Interviewer: The target is a Ricin B lectin domain-containing protein from Candolleomyces.

Target sequence: MALVVGKKIITNVQHFNRVADLEGSAVNAPIIGFKRHGQANQIFNFEPTENTQVKISIRVGNQDVYVASVDPSAGAPLRGVDGGVFSLYTVHQRPGEVFKISIESGGRDLFWTLENDAEKTRVTLQPENGGANQLWAPEAV

Starting minibinder: NREDRAEPELTPEEERIFERAFRPLAQEIEELLRNGGDDSDAELAEATRRWQALLKLRRAIRERRRRQ

Backbone model:
């Protein structure tokens, strides 16, 4: 059961001055780490599916875009795409109401990772590293 | 609409205070993630609870400044 359901702003635990952000509130833009301002491009809607995975969307104007990685691999970015395209993510709850987000690729899990706290650093998919940069804290919106 | 107003920034002093408070907790969380076994879940929960309390306090200070 995914405990992260509905609209959230998600803060990186290691890089605590950064939230996940659809860059420029633009279709096909990457997901980045950015300072929190709480506008729509920082509000991620976690939508449950039948298989305990989630689709994750962001509101852009009059439409929702979905976080997708078309060819997920280590180092790949995440993007907010239109056209009904989406990826299925697994949310891994950790003690203290924090979580990790993964997608399976090539028989392994790749996790949403923020490598540093430089402004506009892309959130990328990486193998599990055991670090807090793959850990996110939800804020209900 | 409060979303039309940029969230107020902390002062440089407030930023330094929060950096000094957040950093050790983030490091403790990393240590518990990497070196802890099943026995560390309670310690991890407490460290993340403290981390989240700091996050909520920072947000509350920003909200109070907006109302000044």
């Amino acid at each position: 059961m995914a405990l992260v359901v509905g609209k959230k702003i998600i803060t990186n635990v290691q890089h605590f001055n950064r939230v996940a952000d659809l860059e420029g509130s633009a279709v096909n833009a990457p997901i980045i780490g950015f300072k929190r301002h709480g506008q729509a491009n920082q509000i991620f809607n976690f939508e449950p599916t039948e298989n305990t995975q989630v689709k994750i969307s962001i509101r852009v104007g009059n439409q929702d875009v979905y976080v997708a990685s078309v060819d997920p691999s280590a180092g790949a970015p995440l993007r907010g795409v239109d056209g009904g395209v989406f990826s299925l993510y697994t949310v891994h709850q950790r003690p203290g109401e924090v979580f990790k987000i993964s997608i399976e690729s090539g028989g392994r899990d790749l996790f949403w990772t923020l490598e540093n706290d430089a402004e506009k650093t892309r959130v990328t998919l990486q193998p599990e590293n055991g670090g807090a940069n793959q850990l996110w804290a939800p804020e209900a919106v | 609409n409060r979303e039309d107003r940029a969230e107020p920034e902390l002062t440089p002093e407030e930023e330094r205070i929060f950096e000094r408070a957040f950093r050790p907790l983030a490091q403790e969380i990393e240590e518990l993630l990497r070196n802890g076994g099943d026995d560390s879940d309670a310690e991890l929960a407490e460290a993340t609870r403290r981390w989240q309390a700091l996050l909520k306090l920072r947000r509350a200070i920003r909200e109070r400044r907006r109302r000044q």

Designer: All structures and binding effects discussed here are computer predictions, not measurements.

Interviewer: What does E to K at binder position 43 do?

Designer: Predicted binding stays about the same. Neither side chain on the second helix keeps steady contact with the target, which probably explains why reversing the charge matters so little. The starting design remains the parent.

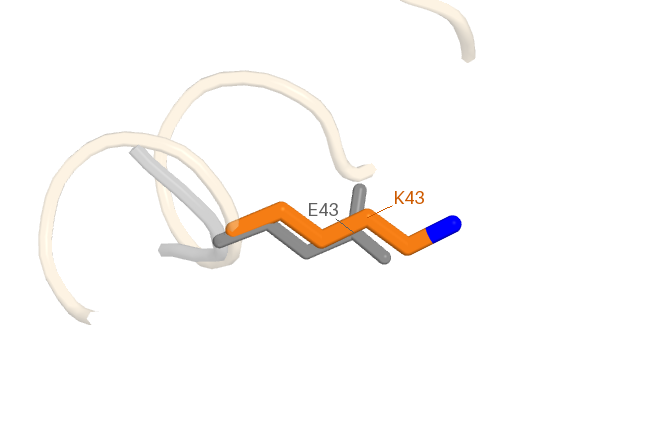
E to K at position 43, with no target residue near enough to draw; close-ups show old side chains in gray, new ones in orange and target residues in blue. These views use one predicted model apiece and draw its polar contacts as dashes; only those that persist from model to model count as bonds in the text.

Interviewer: How about E to D at position 19, R to K at 34 and L to Q at 44?

Designer: This variant comes out ahead in the prediction and becomes the parent. On the first helix, the shorter D19 still lies against target F16 and adds a hydrogen bond to N17. K34 settles against target G130, which the arginine only grazed. Q44 keeps the leucine's contact with target P95, and its amide bonds to R94, although binder T48 loses its bond to the P95 backbone. The new polar contacts may help, but the mutations share the credit.

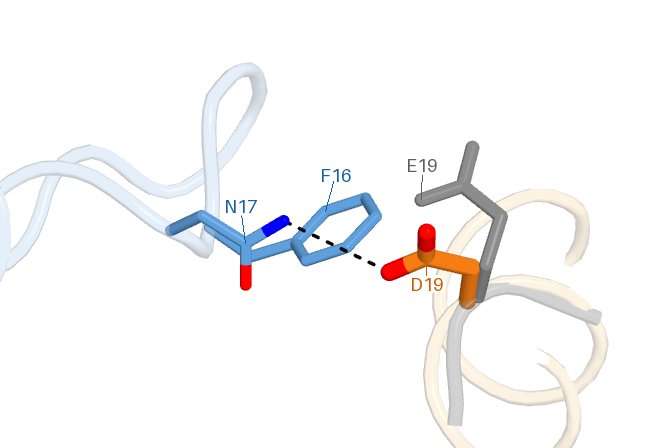
E to D at position 19, with target F16 and N17.

Interviewer: And E to N at position 30?

Designer: Predicted affinity increases, so N30 is carried forward. The glutamate rested against target G131, whereas the asparagine lies against A132 and hydrogen-bonds to its backbone. A short, neutral amide seems to suit the exposed backbone of this target loop, though contacts also shift elsewhere: binder E7 gains a backbone bond with target H37.

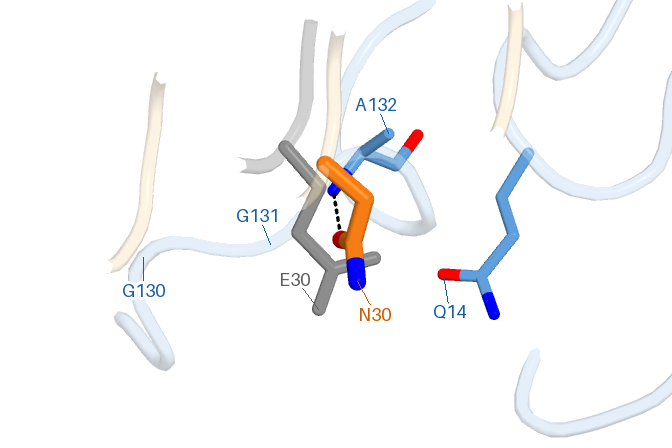
E to N at position 30, with target Q14, G130, G131 and A132.

Interviewer: What about R to E at position 5, F to E at 22 and R to Y at 23?

Designer: Computed binding goes down sharply, and the parent stays. R5, in the binder's opening loop, only brushed target Q39, and E5 has no steady partner. Positions 22 and 23 both still touch target F16, but a carboxylate at 22 is a poor substitute for a phenyl ring against an aromatic side chain. That is a plausible cause, though it is not isolated.

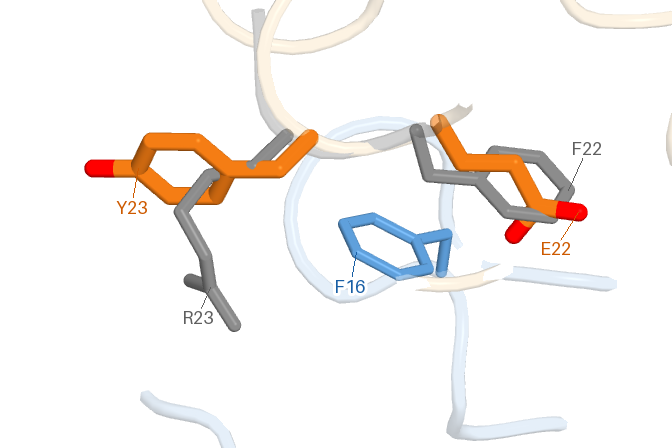
F to E at position 22 and R to Y at 23, with target F16.

Interviewer: Take L to H at position 33 with T to N at 48.

Designer: Predicted binding is much weaker, so neither is kept. L33 covered target G131, A132 and L135; histidine keeps L135 but shifts toward G130. On the second helix, N48 retains threonine's contacts with target G96 and V98 and bonds to the P95 backbone, while binder Q52 loses its bond to G96. Either new shape may fit poorly, despite that added hydrogen bond.

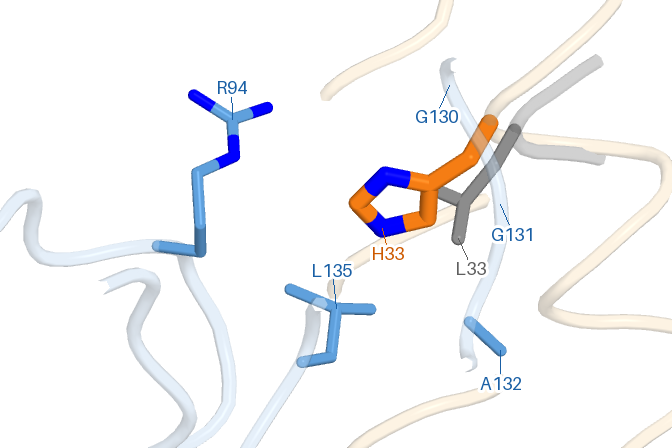
L to H at position 33, with target R94, G130, G131, A132 and L135.

Interviewer: What happens with Q to Y at position 44, W to Y at 51 and R to L at 59?

Designer: Predicted affinity hardly moves, and the parent is retained. W51 spread across target T11, N12, V13, F16 and A137; the smaller tyrosine keeps V13, F16 and the hydrogen bond to the V13 backbone. L59 gives up the salt bridge to target E139 but also removes a positive charge near R36. Y44 bonds to the backbone of target P95, which glutamine scarcely reached. Gains and losses may cancel.

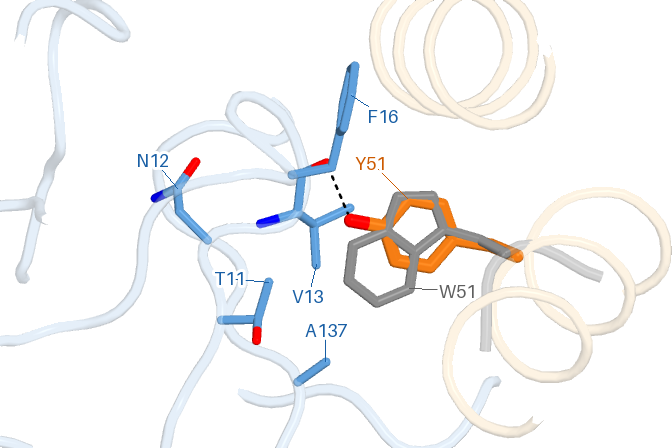
W to Y at position 51, with target T11, N12, V13, F16 and A137.

Interviewer: And F to V at position 22, T to E at 48 and L to R at 55?

Designer: The variant falls far behind in the prediction and is dropped. It has no reliable docked arrangement, so its contacts are unknown. In the parent, F22 meets target F16, T48 meets G96 and V98, and L55 meets T11. Shrinking the first and putting long, charged side chains at the others could disrupt the packing of both helices.

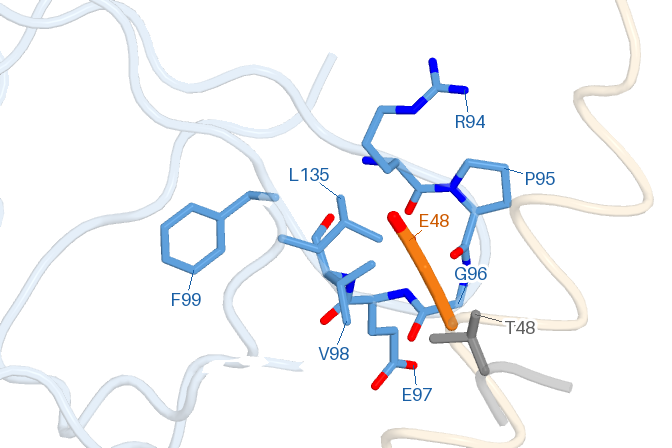
T to E at position 48, laid onto the parent's pose, with nearby target residues including P95, G96 and V98.

Interviewer: How do D to S at position 4 and E to D at 7 fare?

Designer: There is no appreciable change in computed binding, so the parent stands. Both sit in the opening loop. D4 hardly reached target Q39, and S4 makes no lasting contact. D7, though shorter, preserves the salt bridge to target R36 and the backbone bond with H37, so little appears to be lost.

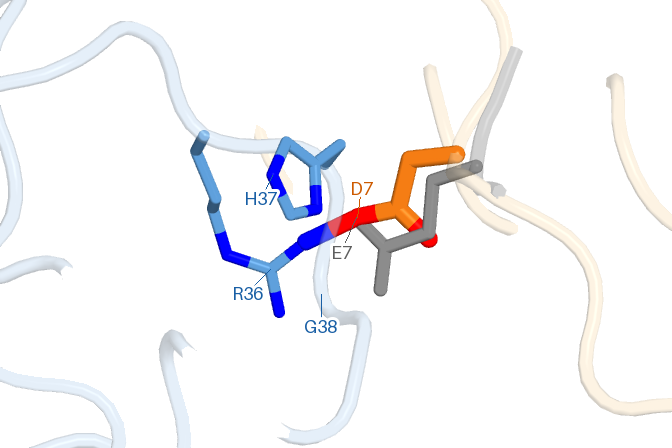
E to D at position 7, with target R36, H37 and G38.

Interviewer: What of I to W at position 29, T to I at 48 and R to D at 62?

Designer: Predicted affinity decreases greatly, and the parent is kept. No trustworthy pose emerges. I29 lay against target V13, where tryptophan may be too bulky, while D62 would remove a like charge near target R36. This is also another heavy loss involving T48, now replaced by a nonpolar residue. I suspect space beside target G96 and V98 is tight, but T48 never changes alone.

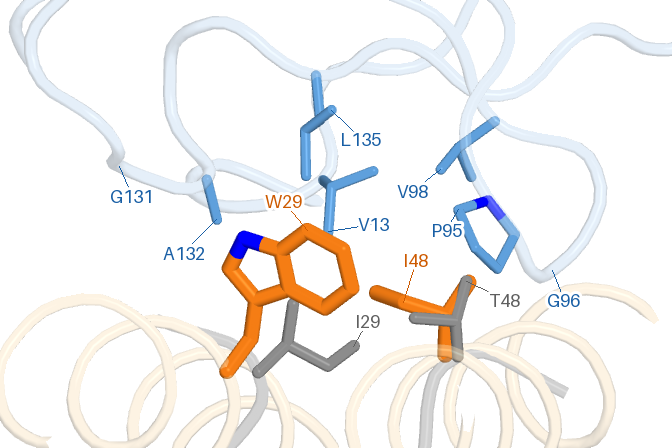
I to W at position 29 and T to I at 48, with target residues including V13, G96 and V98.

Interviewer: What does W to H at position 51 do alone?

Designer: Predicted binding is weaker, so tryptophan stays. Histidine holds on to target V13 and its backbone hydrogen bond but loses T11, N12, F16 and A137. Reduced coverage probably costs something in this parent. The tyrosine tolerated earlier still reached F16, although it came with other mutations.

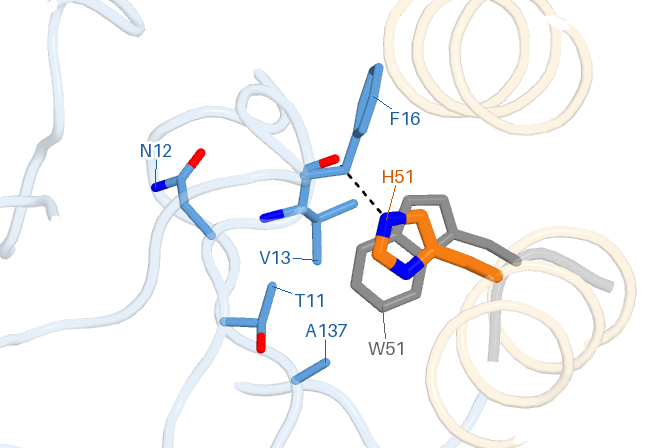
W to H at position 51, with target T11, N12, V13, F16 and A137.

Interviewer: And A to V at position 26 with A to R at 42?

Designer: Computed binding goes up, and this becomes the parent. A26, on the first helix, touched target F16; the larger valine reaches Q14 as well. Position 42 has no steady target contact before or after. Nearby, binder L33 gains target G130 while binder I29 leaves V13. Better filling by valine is the likelier explanation, though R42 could contribute indirectly.

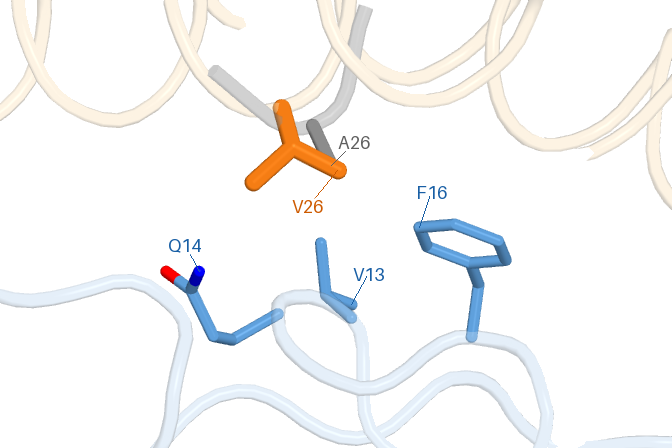
A to V at position 26, with target V13, Q14 and F16.

Interviewer: How about A to L at position 45, R to Y at 58 and R to K at 59?

Designer: The prediction puts it level with the parent, which stays. L45 touches target P95 as alanine did. R58 hydrogen-bonded to target N17 and the F16 backbone, whereas tyrosine simply rests against both. K59 keeps the salt bridge to target E139 but approaches the positive R36. Packing may be compensating for the lost hydrogen bonds.

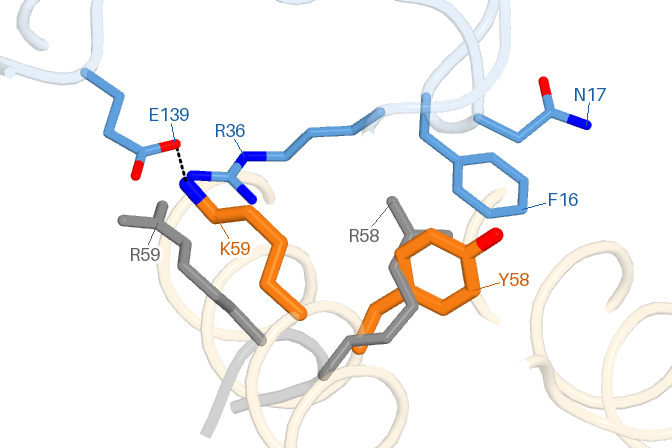
R to Y at position 58 and R to K at 59, with target F16, N17, R36 and E139.

Interviewer: Consider E to I at position 7, L to Q at 33 and R to L at 59.

Designer: Predicted affinity is essentially unchanged, and none is adopted. I7 and L59 forfeit the salt bridges to target R36 and E139 respectively, with L59 leaning on R36 instead. Those bridges therefore look dispensable. Q33 touches less of the target loop than leucine but keeps L135 and bonds to the G131 backbone. Polarity at 33 is thus unlikely to explain by itself the loss in the histidine variant.

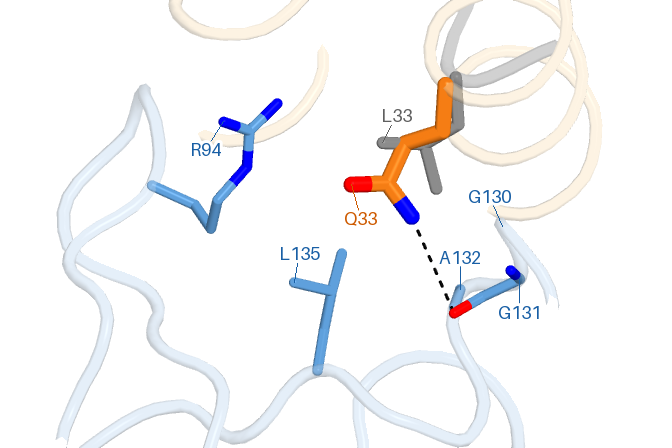
L to Q at position 33, with target R94, G130, G131, A132 and L135.

Interviewer: What about Q to R at position 52?

Designer: Computed binding holds steady, so Q52 remains. On the second helix, glutamine bonded to the backbones of target G96 and E97. Arginine bonds to those of E97 and P138 and forms a salt bridge with E97. Charge pairing may gain little here because both partners must shed water.

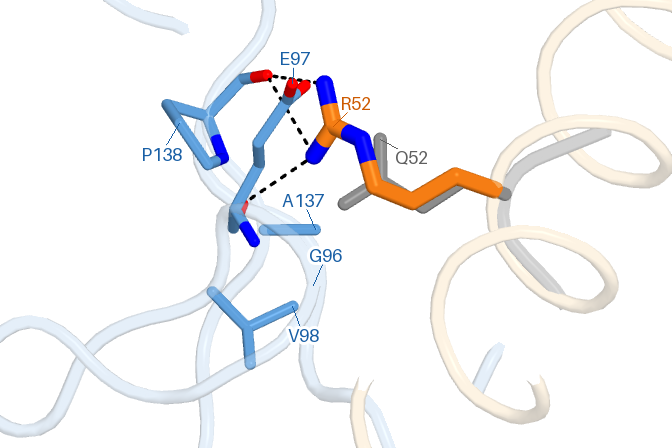
Q to R at position 52, with target G96, E97, V98, A137 and P138.

Interviewer: And A to G at position 45 with W to H at 51?

Designer: This one comes out about even in the prediction, leaving the parent in place. Glycine largely loses alanine's contact with target P95, and histidine again keeps only V13 and its backbone bond. Binder R49 now touches target G96. The contacts don't explain why H51 is tolerated this time; both the parent and position 45 differ, so its cost seems to depend on context.

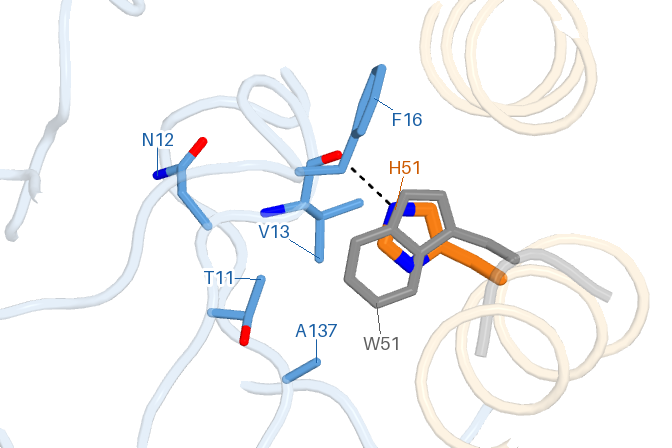
W to H at position 51, with target T11, N12, V13, F16 and A137.

Interviewer: What does Q to L at position 44 do?

Designer: Predicted binding is much the same, and Q44 stays. The starting leucine lies against target P95 just as glutamine does, and binder T48 regains its bond to that residue's backbone. Contact with the proline ring apparently works with either a polar or a nonpolar side chain.

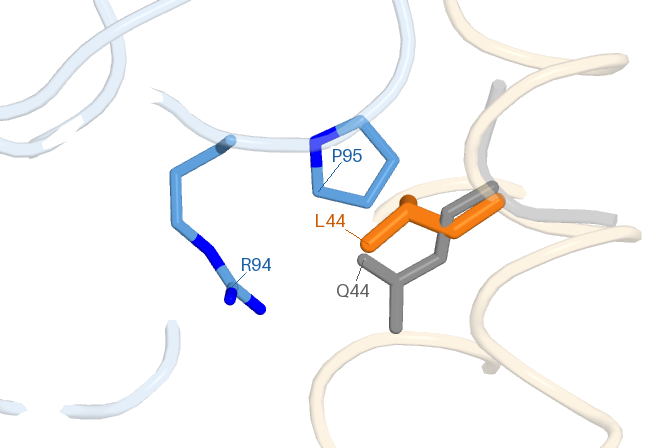
Q to L at position 44, with target R94 and P95.

Interviewer: And A to G at position 45 by itself?

Designer: It makes no real difference to predicted affinity, so alanine is retained. Without the methyl group, the binder only skims target P95 and G96, while binder D41 picks up a salt bridge to target R94. That methyl probably contributes little.

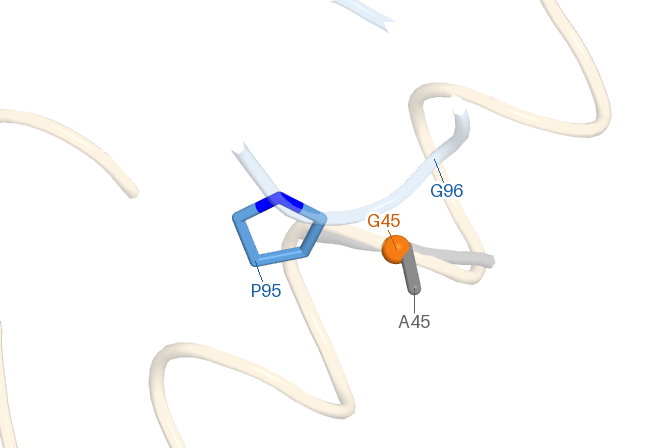
A to G at position 45, with target P95 and G96.

Interviewer: What if A to G at position 45 joins Q to R at 52?

Designer: Computed binding again matches the parent's, and neither is carried forward. G45 loosens the contact with target P95, while R52 trades the G96 backbone bond for one to P138 and pairs with E97. Each behaves as it did separately, with no sign of cooperation.

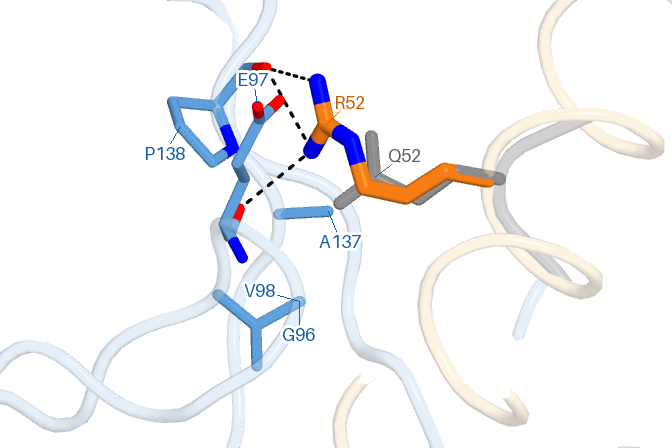
Q to R at position 52, with target G96, E97, V98, A137 and P138.

Interviewer: How about A to L at position 6 and L to N at 55?

Designer: Predicted binding shows no clear change, so the parent stays. Alanine and leucine at 6 both only graze target Q39. N55 loses most of leucine's contact with target T11, which suggests that contact is not essential.

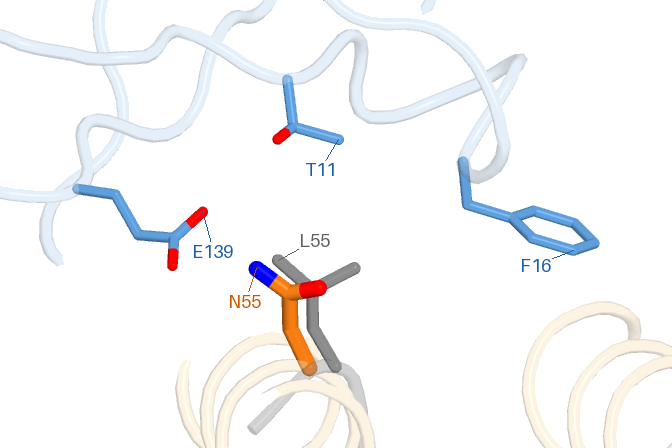
L to N at position 55, with target T11, F16 and E139.

Interviewer: Which design is best overall?

Designer: The current parent, whose predicted binding is far stronger than the starting design's, with a confidently modelled interface. It carries E to D at position 19, A to V at 26, E to N at 30, R to K at 34, A to R at 42 and L to Q at 44.

Its sequence is: NREDRAEPELTPEEERIFDRAFRPLVQEINELLKNGGDDSDREQAEATRRWQALLKLRRAIRERRRRQ

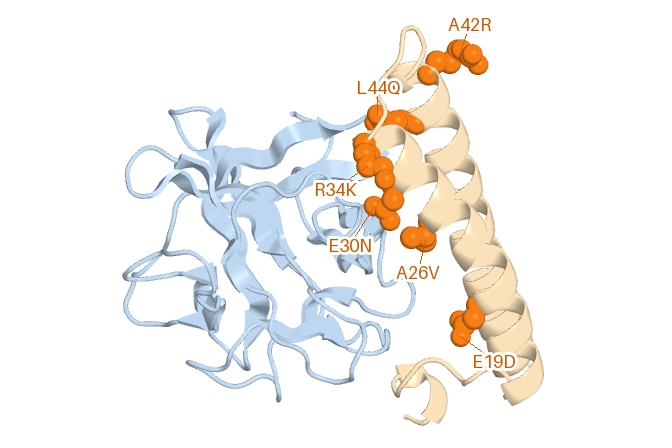
The final complex, with the target pale blue, the binder pale orange and side chains that differ from the start as orange spheres.

Interviewer: What does this target want from a binder?

Designer: The predictions favor a first helix that surrounds target F16 with binder D19, F22, R23 and V26: an aromatic ring at 22, a compact nonpolar group at 26 and a short acid at 19 that reaches target N17. Further along, they favor asparagine at 30, the only gain traced to a single mutation, bonding to target Q14 and the A132 backbone. Position 33 covers target L135, with leucine or possibly glutamine.

On the second helix, they favor small T48 against target G96 and V98, and broad W51 over T11, V13, F16 and A137, although smaller rings are sometimes tolerated. Positions 44, 45, 52, 55 and 58 look more forgiving, as do the charges at 7 and 59, and an added salt bridge at 52 brings no predicted gain.

The predictions argue most against replacing F22 or T48. Every large loss involves one of them, though always alongside other mutations.